The target is a PRC-barrel domain protein from Nocardia alba, and the binder is an antibody Fv made of a heavy chain (HC) and a light chain (LC). The site poses a mixed chemical problem. Greasy residues on its helices and in a proline-rich loop offer nonpolar surface, but acidic and basic side chains sit among them. A binder has to cover the first without leaving the second unpaired. All structures and binding effects here come from a structure prediction model's assessment of the interface; none is measured.

Target sequence: MVPGRIQIRNRSRSDFEFDSRSLAFTTTTLSAGTVIPMKPPAIGYLRRDISGVAQSWDETQIRSLAERLGYRFTKTVVFSDRTADPIGRLLDVVITTEAAAIVTPSLTHLGTDLPHRIVAACDIITVTPEFTHTRTLPAMPA

Starting binder, heavy then light chain: VH: EVQLVESGGGLVQPGGSLRLSCAASGLTFNRGAMSWVRQAPGKGLEWVSVFWANGNTNNADSVKGRFTISRDNSKNTLYLQMNSLRAEDTAVYYCARSHPLGLFYVWGQGTTVTVSS VL: DIQMTQSPSSLSASVGDRVTITCRASQSISGYLNWYQQKPGKAPKLLIYATDIVFSGVPSRFSGSGSGTDFTLTISSLQPEDFAIYYCQEYDSSTKKFTFGPGTKVDIK

Folding the sequences together gives this model.
């Protein structure tokens, strides 16, 4: 873990990428001239069976991180180990909420590796380690 | 509930003009891209134009120079100004919400444009 | 520009049959391939996106697969309400254009 390193918007280190959040701010309301920027939406995600007794803490941490990084936090999606097609269902929420990011306690909640279909559509932000996996889909203006 | 409602279709002569409207509700209008997609009678779907959230636009080659997409964020309304209309522009015109994944996940009911002498 | 073809252009099948529809792109697809259903007199609706993800509210008998230039929509057990025309669609990020396939009409025998 690079704790509070630098890959994080903004905190302790020199080095965190902000491209997706910067892009989101740029695209929000500038089309008709000067307007007030709107925060990009984010959703939280966790697996109840992984959080266990820490679920309330995990929900608080993901909301707090999203807000610190400049997102409008809309809701937390909670799945279990019995949820069918969790990646597909989560991607449906990304589409219907038009989320710019998912915030999750750790990648473990998303499986063993970074889910390429999710990170193609939006950023994935983890609390532990605090890090942003920038979305990979080739640019559509947003 | 997200709804898209098109209007402004009708009968027009070749060379004429029409302006289509699409009223949107149940979504944050200016946060996402909006498109027009048309379907000629008995034919397939054809993308016409997109207005991206950032204000950029793109048109299909078949309508470049003749059609202009625009929006009014205060009215949650998308427009398609159609000039120099031709018989081949006869179609049902759908308004659709576009997503960064390159898909259309909400569609209106369509409005019919007939270009005929 | 990318051109899309669909095969077959039409088919007839019985309720309960497995139906397979193919979509072929003239070039390898950048971005994702999507599928839509359109019933007579109605607007299209999204079925499958990102090649193989079934959209909210779509029955599990629908599935998608494919890569590169070749893509498939499968209906595992055709139902009477599946009478429709099915379209594939792609988005090309380099040209910023959307392209639909010509459609496949599914009728019941």
């Amino acid at each position: 873990m690079v704790p509070g390193r630098i890959q994080i918007r903004n905190r302790s280190r020199s080095d965190f990428e902000f491209d997706s959040r910067s892009l989101a701010f740029t695209t929000t309301t500038l089309s008709a001239g000067t307007v007030i920027p709107m925060k990009p939406p984010a959703i939280g995600y966790l697996r109840r069976d992984i959080s266990g007794v820490a679920q309330s803490w995990d929900e608080t941490q993901i909301r707090s991180l999203a807000e610190r990084l400049g997102y409008r936090f809309t809701k937390t999606v909670v799945f279990s180990d019995r949820t069918a097609d969790p990646i597909g269902r989560l991607l449906d929420v990304v589409i219907t909420t038009e989320a710019a990011a998912i915030v999750t306690p750790s990648l473990t909640h998303l499986g063993t590796d970074l889910p390429h279909r999710i990170v193609a559509a939006c950023d994935i932000i983890t609390v532990t380690p605090e890090f942003t996996h920038t979305r990979t889909l080739p640019a559509m203006p947003a | 509930e997200v709804q898209l409602v098109e209007s402004g279709g009708g009968l027009v002569q070749p060379g004429g003009s029409l302006r289509l409207s699409c009223a949107a509700s149940g979504l944050t209008f200016n946060r996402g891209a909006m498109s027009w997609v048309r379907q000629a009678p008995g034919k397939g779907l054809e993308w016409v134009s997109v207005f991206w959230a950032n204000g950029n636009t793109n048109n299909a080659d078949s309508v470049k120079g003749r059609f202009t997409i625009s929006r009014d964020n205060s009215k949650n309304t998308l427009y398609l100004q159609m000039n120099s209309l031709r018989a081949e522009d006869t179609a049902v015109y759908y308004c659709a919400r576009s997503h960064p994944l390159g898909l259309f996940y909400v569609w209106g009911q369509g409005t019919t444009v007939t270009v005929s002498s | 520009d990318i051109q899309m073809t669909q095969s077959p252009s039409s088919l007839s099948a019985s309720v309960g049959d497995r139906v397979t529809i193919t979509c072929r792109a003239s070039q390898s697809i950048s971005g994702y391939l999507n599928w839509y259903q359109q019933k007579p007199g109605k607007a299209p609706k999204l079925l499958i996106y990102a090649t193989d993800i079934v959209f909210s509210g779509v029955p599990s008998r629908f599935s998608g697969s494919g890569s590169g230039t070749d893509f498939t929509l499968t209906i595992s057990s055709l139902q009477p309400e599946d009478f429709a025309i099915y379209y594939c669609q792609e988005y090309d990020s380099s040209t910023k254009k959307f392209t639909f396939g010509p459609g496949t009409k599914v009728d019941i025998k």

Numbering runs sequentially along each chain. Binder residues always carry HC or LC; residues without a chain label belong to the target.

In the starting model, HC Arg97 forms a salt bridge with Glu98, and LC Asp52 forms one with Arg117. Between these charged pairs, HC Leu101 and LC Tyr49 lie against the helix residues Leu91 and Ile95, and LC Tyr49 also hydrogen-bonds to Asp92. HC Trp52 covers Met140 and Pro141 in the loop. Each round below mutates the baseline, meaning the best design so far, and a mutation is kept only if the round improves on it.

## Round 1: HC R97H, LC Y32V, LC F55T

HC Arg97 makes the salt bridge with Glu98. LC Tyr32 rests on Leu137, and LC Phe55 covers Thr96. All three residues change at once.

Predicted binding is weaker, so the baseline stays as it was. HC His97 still reaches Glu98, through a hydrogen bond and side-chain contact, while LC Val32 moves to Met140 and LC Thr55 only grazes Arg117. HC Leu101 and HC Leu103 also lose Ile95. Histidine carries less positive charge than arginine at neutral pH, which may weaken the pairing with Glu98, but the three effects cannot be separated.

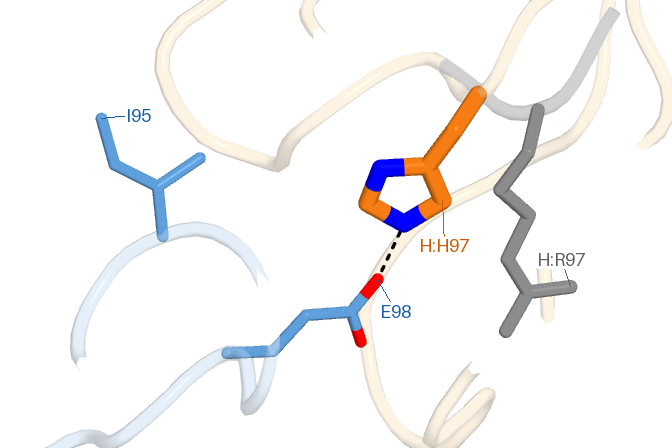
HC R97H near target residues Ile95 and Glu98, with the old side chain in gray, the new one in orange and the target in blue. These views use one predicted model apiece and draw its polar contacts as dashes; the text follows the consensus of the predictions, so the two can differ.

## Round 2: HC T28Y, HC G55Y, HC H99L

HC Thr28 lies at the edge of the site, just reaching Met38. HC Gly55 has no lasting contact with the target, and HC His99 sits against Ile95.

This combination is computed to be strongly unfavorable, and the baseline is unchanged. HC Tyr28 does gain Pro41 and Arg72, with a hydrogen bond to the latter, and HC Leu99 touches both Ile95 and Glu98. HC Tyr55 still finds nothing. Meanwhile the binder resettles, and HC Arg31 loses Pro41 while HC Leu101 and HC Leu103 lose Ile95. Those lost contacts may outweigh the new ones, though they hardly account for so large a drop.

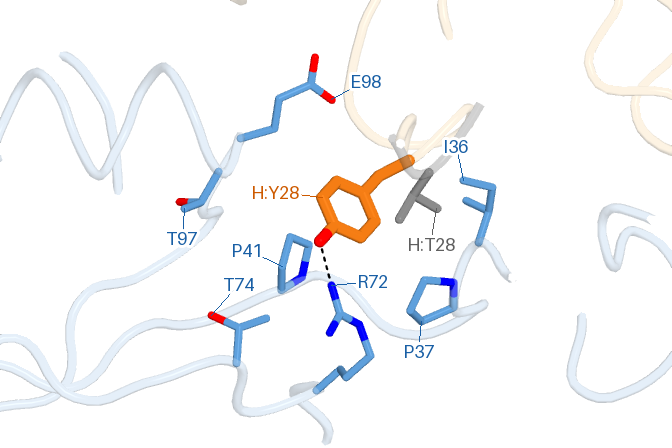
HC T28Y, with the old binder laid onto the new pose, near target residues Pro41, Arg72 and Glu98.

## Round 3: LC A50V, LC F55E

LC Ala50 makes only slight contact with Arg117. LC Phe55 covers Thr96 with its aromatic ring.

Predicted binding is much weaker, and neither mutation is kept. The model does not place the two new side chains reliably, so their contacts cannot be read. One plausible cost is the exchange of a nonpolar ring for a negative charge at LC 55, but LC A50V may contribute too.

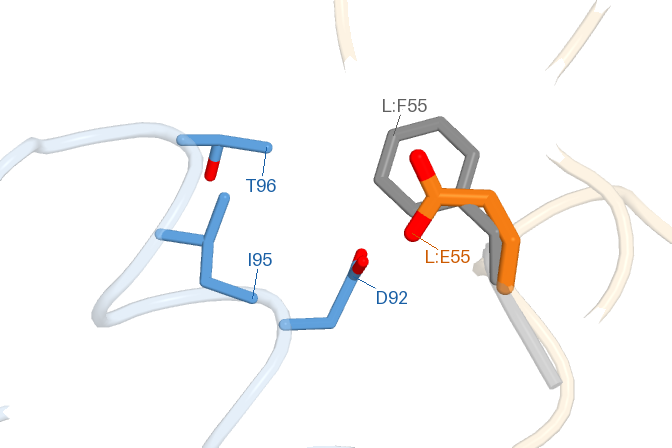
LC F55E near target residues Asp92, Ile95 and Thr96.

## Round 4: HC N54G

HC Asn54 sits in the second heavy-chain loop, where it only brushes Pro141. Glycine removes its side chain entirely.

Predicted binding is essentially unchanged, and the baseline keeps asparagine. HC Gly54 has no lasting contact with the target. The likely reason is that the old side chain was contributing little.

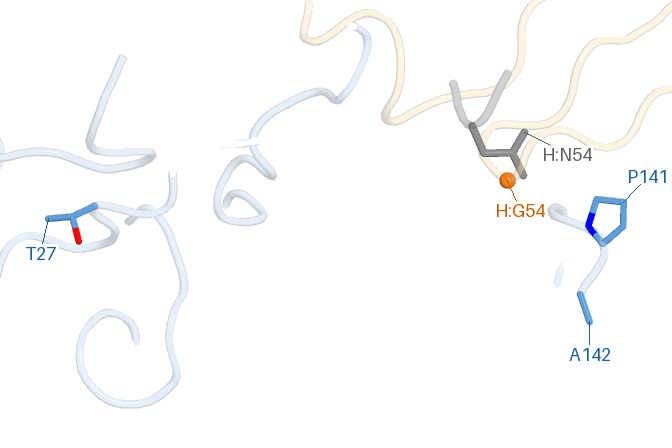
HC N54G near target residues Thr27, Pro141 and Ala142.

## Round 5: HC W52M, LC Y49L, LC T51D

HC Trp52 covers Met140 and Pro141. LC Tyr49 lies on Leu91 and Ile95 and hydrogen-bonds to Asp92, both to its side chain and to its backbone. LC Thr51 has no steady contact with the target.

The set is computed to be unfavorable, and the baseline stands. HC Met52 loses the loop, LC Leu49 keeps only Ile95, and LC Asp51 remains without a partner. Leucine cannot replace tyrosine's hydrogen bonds, which probably hurts, but losing the tryptophan contacts may matter as well.

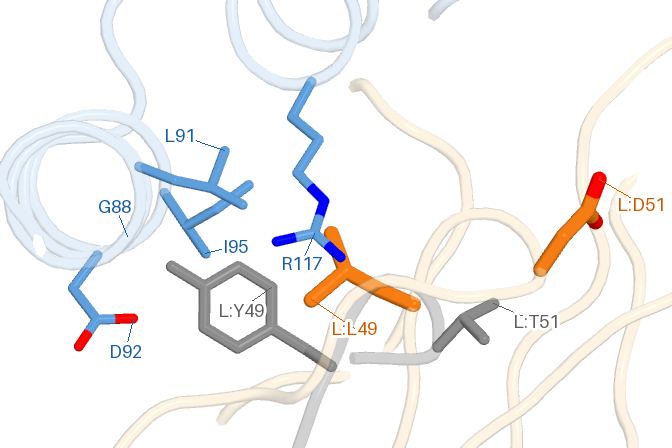
LC Y49L and LC T51D near target residues Leu91, Asp92, Ile95 and Arg117.

## Round 6: HC L101V

HC Leu101 is central to the nonpolar contact, touching Leu91, Ile95, Ala121 and Leu137. Valine is also nonpolar, but smaller.

Predicted binding is weaker, so leucine remains in the baseline. Of the four old contacts, HC Val101 keeps only Ala121. The shorter side chain probably leaves nonpolar surface uncovered in this setting.

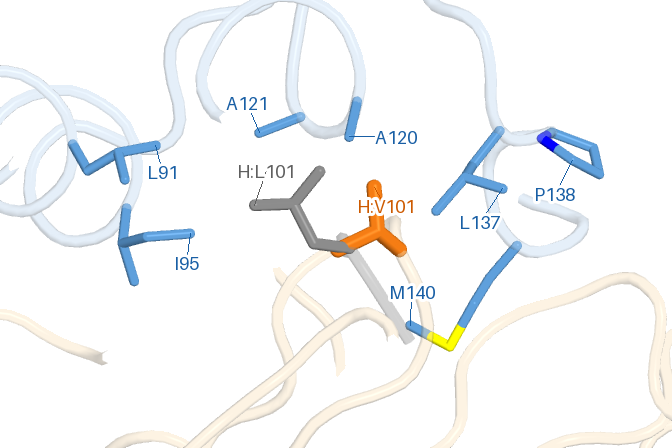
HC L101V near target residues Leu91, Ile95, Ala121 and Leu137.

## Round 7: LC S93V

LC Ser93 grazes Pro138 at the edge of the interface. Valine swaps its hydroxyl for a nonpolar group.

The model sees no real difference, and serine stays. LC Val93 has only a slight contact with Leu137, and nearby LC Lys96 picks up Ala142. Neither side chain at LC 93 touches the target enough to matter much, it seems.

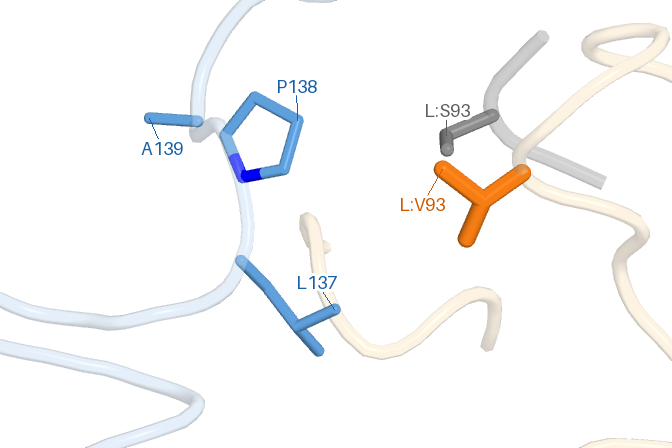
LC S93V near target residues Leu137, Pro138 and Ala139.

## Round 8: LC S56M

LC Ser56 hydrogen-bonds to Asp92 through its own backbone, so its side chain is not part of that bond. Methionine is much longer and nonpolar.

Predicted binding is stronger, and LC Met56 joins the baseline. The backbone hydrogen bond survives, and the new side chain now also lies against Asp92. HC Pro100 gains Ala139 and LC Lys96 gains Ala142, although HC Leu101 and LC Tyr32 lose Leu137 and LC Ile53 loses Leu91. The longer side chain likely helps by adding contact while leaving the existing bond intact.

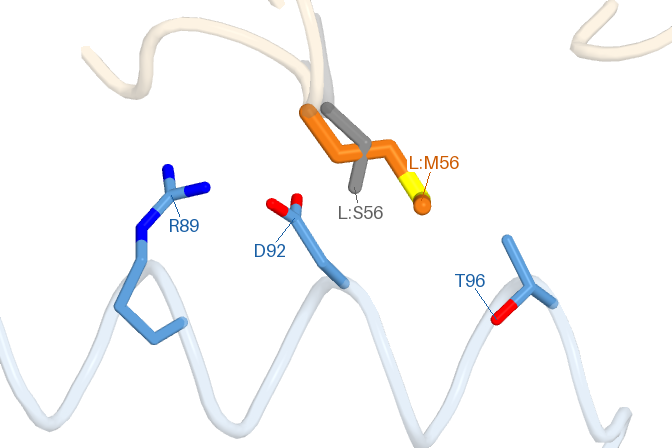
LC S56M near target residues Arg89, Asp92 and Thr96.

## Round 9: HC P100L, LC Y32W

HC Pro100 touches Ala139. LC Tyr32 now has only slight contact with His116 and Arg117.

The pair is computed to be favorable, and both mutations enter the baseline. HC Leu100 reaches Arg135, Leu137 and Ala139, while LC Trp32 covers Arg117 and Ala120. Two larger nonpolar side chains probably bury more surface here, but the round does not show which one matters more.

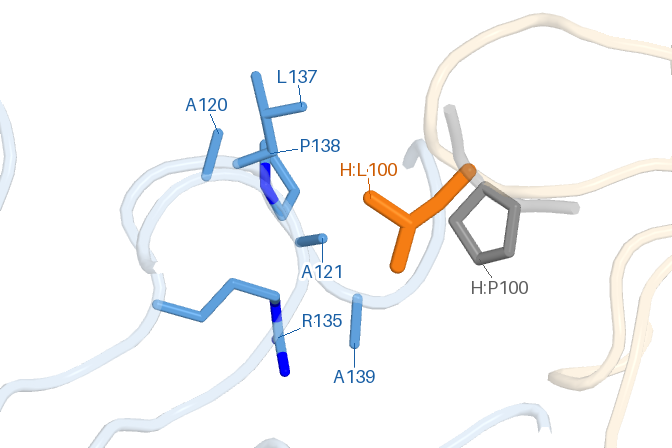
HC P100L near target residues Arg135, Leu137 and Ala139.

## Round 10: HC R31Y, HC Y105F, LC D52Y

HC Arg31 now touches Pro41, Glu98 and Ala100, and its side chain hydrogen-bonds to the backbone of Glu98. HC Tyr105 lies on Ile95 and Glu98 and hydrogen-bonds to Glu98. LC Asp52 holds the salt bridge with Arg117.

Predicted binding is much weaker, and the baseline is kept. HC Tyr31 contacts Met38 and Pro41 and hydrogen-bonds to Arg72. HC Phe105 keeps its packing but not its hydrogen bond, and LC Tyr52 retains Arg117 without an opposite charge. The lost polar and charged pairings are a reasonable explanation, though no single mutation can be blamed.

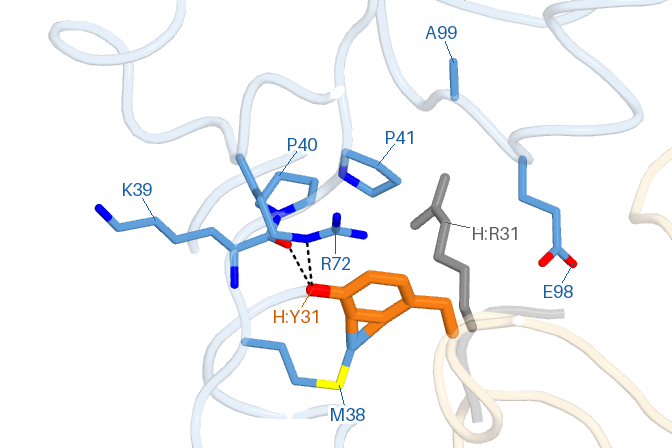
HC R31Y near target residues Met38, Pro41, Arg72 and Glu98.

## Round 11: LC Y49L

LC Tyr49 touches Leu91, Asp92 and Ile95. Its side chain also hydrogen-bonds to that of Asp92 and to the backbones of Gly88 and Asp92. This time leucine is tested there alone.

The change is computed to be strongly unfavorable, and tyrosine stays. LC Leu49 still covers Leu91 and Ile95, but every hydrogen bond is gone. With much of the nonpolar contact preserved, the missing polar contacts are the likeliest cause.

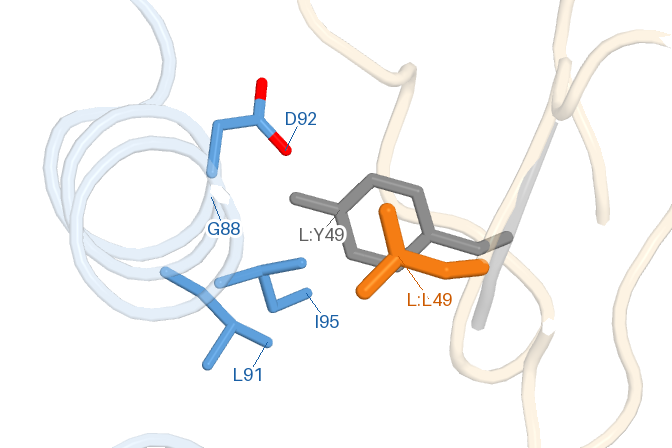
LC Y49L near target residues Gly88, Leu91, Asp92 and Ile95.

## Round 12: HC G32D, HC L100V

HC Gly32 comes close to Glu98 without real contact. HC Leu100 covers Arg135, Leu137 and Ala139.

Predicted binding falls sharply, and neither mutation is adopted. HC Asp32 ends up against Glu98, and HC Val100 leaves its old partners for Phe18 as the binder shifts. Two negative charges side by side should repel, which probably contributes, but the share due to HC L100V is unknown.

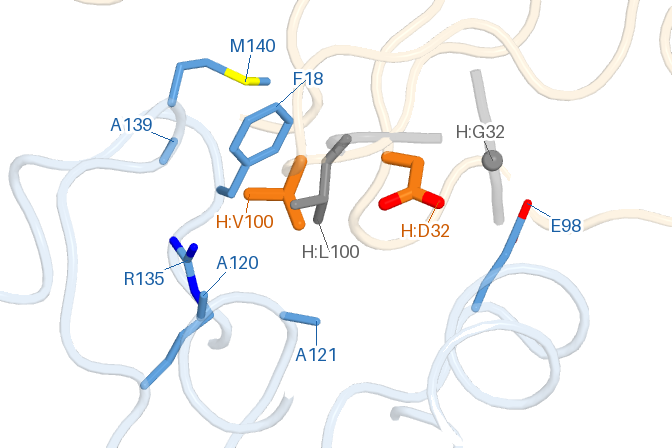
HC L100V and HC G32D near target residues Phe18, Glu98, Arg135 and Ala139.

## Round 13: HC L100I

HC Leu100 is tested again, now by itself. Isoleucine has the same size and nonpolar character but a different branching.

Predicted binding barely moves, so leucine stays in the baseline. HC Ile100 keeps Arg135, gains Ala121, and gives up Leu137 and Ala139. Similar size and greasiness probably make the two interchangeable here.

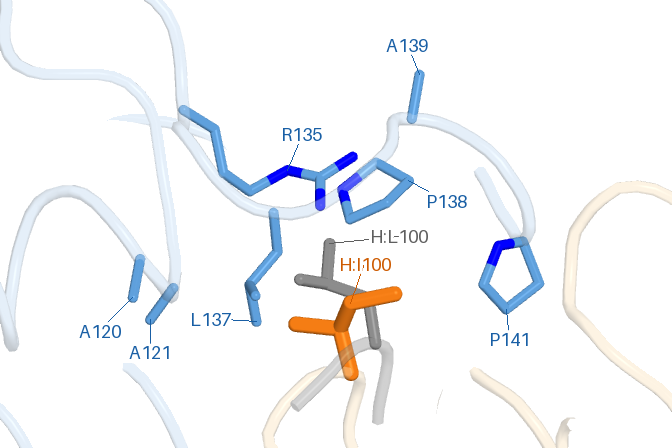
HC L100I near target residues Ala121, Arg135, Leu137 and Ala139.

## Round 14: LC Y91D

LC Tyr91 makes slight contact with Pro141. Aspartate is smaller and negatively charged.

The mutation is computed to be unfavorable, and the baseline does not change. LC Asp91 has no lasting contact, and HC Leu101 loses Ile95 and Ala121 as the binder moves. A charged group suits nonpolar Pro141 poorly, but the old contact was so slight that this explains the result only in part.

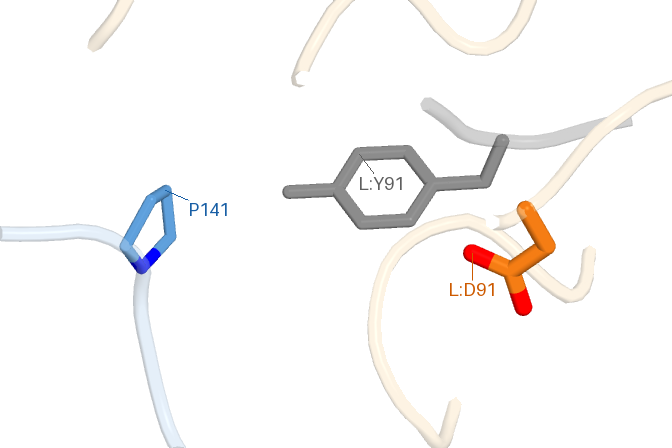
LC Y91D near target residue Pro141.

## Round 15: LC I53K

LC Ile53 lies against Gly88 and Arg117. Lysine brings a long, positively charged side chain.

Predicted binding is weaker, and isoleucine remains. This happens even though LC Lys53 forms a salt bridge with Asp92 and a hydrogen bond to the backbone of Gly88. It no longer touches Arg117, whose like charge may make this a poor place for lysine.

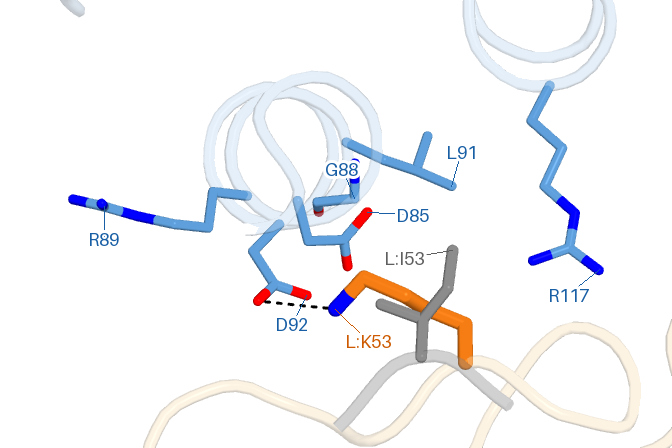
LC I53K near target residues Gly88, Asp92 and Arg117.

## Round 16: HC N54D, HC L100P, HC L101V

HC Asn54 now touches Met140, HC Leu100 covers Arg135, Leu137 and Ala139, and HC Leu101 lies on Ile95 and Ala121. The second mutation restores the starting proline, and the third repeats the valine of round 6 in a changed baseline.

Predicted binding is stronger, and all three mutations are carried forward. HC Val101 covers Ala120, Ala121 and Pro138. HC Asp54 has no steady contact, and HC Pro100 only grazes Arg135 and Leu137. The compact valine may fit better in this rearranged interface, but the gain belongs to the set.

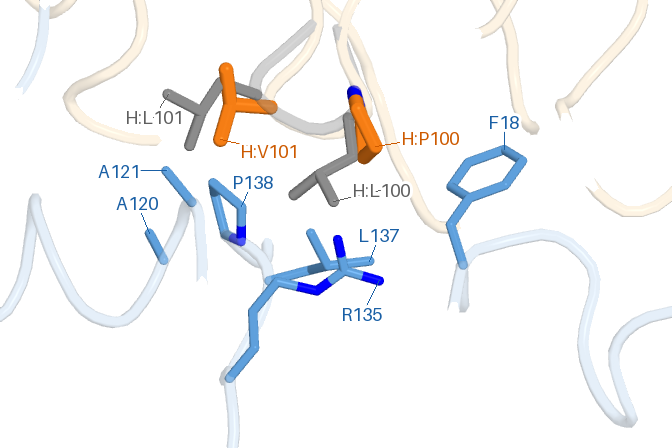
HC L101V and HC L100P, with the old binder laid onto the new pose, near target residues Ala120, Ala121, Arg135, Leu137 and Pro138.

## Round 17: HC V101Y, LC I29M

HC Val101 sits on Ala120, Ala121 and Pro138. LC Ile29 touches Met140.

Predicted binding is much weaker, and both original residues stay. HC Tyr101 contacts only Leu137, LC Met29 has no steady contact, and HC His99 loses Ile95 and Ala121. Tyrosine is probably too bulky for the place valine fills, although LC I29M may share the cost.

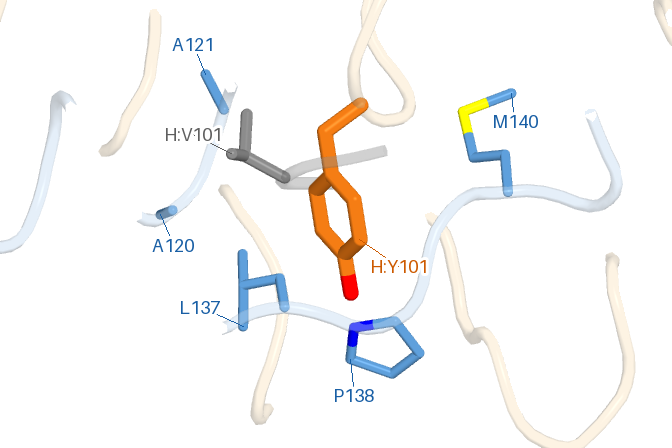
HC V101Y near target residues Ala120, Ala121, Leu137 and Pro138.

## What this target wants from a binder

The best design is the one from round 16. It differs from the start by HC N54D, HC L101V, LC Y32W and LC S56M, and its predicted binding is far stronger than the starting design's.

Final binder, heavy then light chain: VH: EVQLVESGGGLVQPGGSLRLSCAASGLTFNRGAMSWVRQAPGKGLEWVSVFWADGNTNNADSVKGRFTISRDNSKNTLYLQMNSLRAEDTAVYYCARSHPVGLFYVWGQGTTVTVSS VL: DIQMTQSPSSLSASVGDRVTITCRASQSISGWLNWYQQKPGKAPKLLIYATDIVFMGVPSRFSGSGSGTDFTLTISSLQPEDFAIYYCQEYDSSTKKFTFGPGTKVDIK

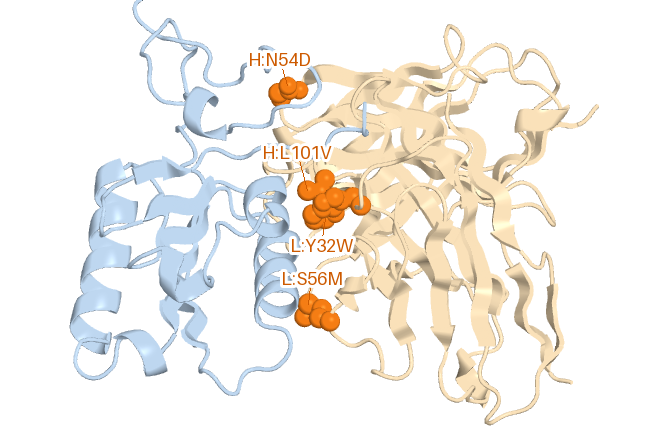
The whole final complex, with the target in pale blue, the binder in pale orange and the side chains that differ from the start as orange spheres.

The predictions favor matching charge at the rim and nonpolar fit at the center. LC 49 is the clearest case: it wants tyrosine, which combines nonpolar contact with hydrogen bonds around Asp92, and leucine alone costs a great deal. At LC 56, a long nonpolar side chain helps while the backbone keeps its bond to Asp92. LC 53 favors isoleucine over lysine beside Arg117.

HC Arg97 and LC Asp52 pair with Glu98 and Arg117, and HC Tyr105 hydrogen-bonds to Glu98. Keeping them is prudent, though their replacements were tested only in combinations. The same doubt covers LC Phe55, where threonine and glutamate both appear in losing sets, and LC Trp32, which arrived alongside another mutation.

HC 101 needs a nonpolar side chain whose best size depends on its surroundings: valine loses in the first setting but belongs to the winning set later, and tyrosine appears only in a losing pair. HC 100 accepts leucine or isoleucine about equally, and proline works in the final set. Changes at HC 54 and LC 93 can matter little. What to avoid is added negative charge near Glu98 or against the nonpolar loop at Pro141, and any new contact that costs the central ones around Ile95.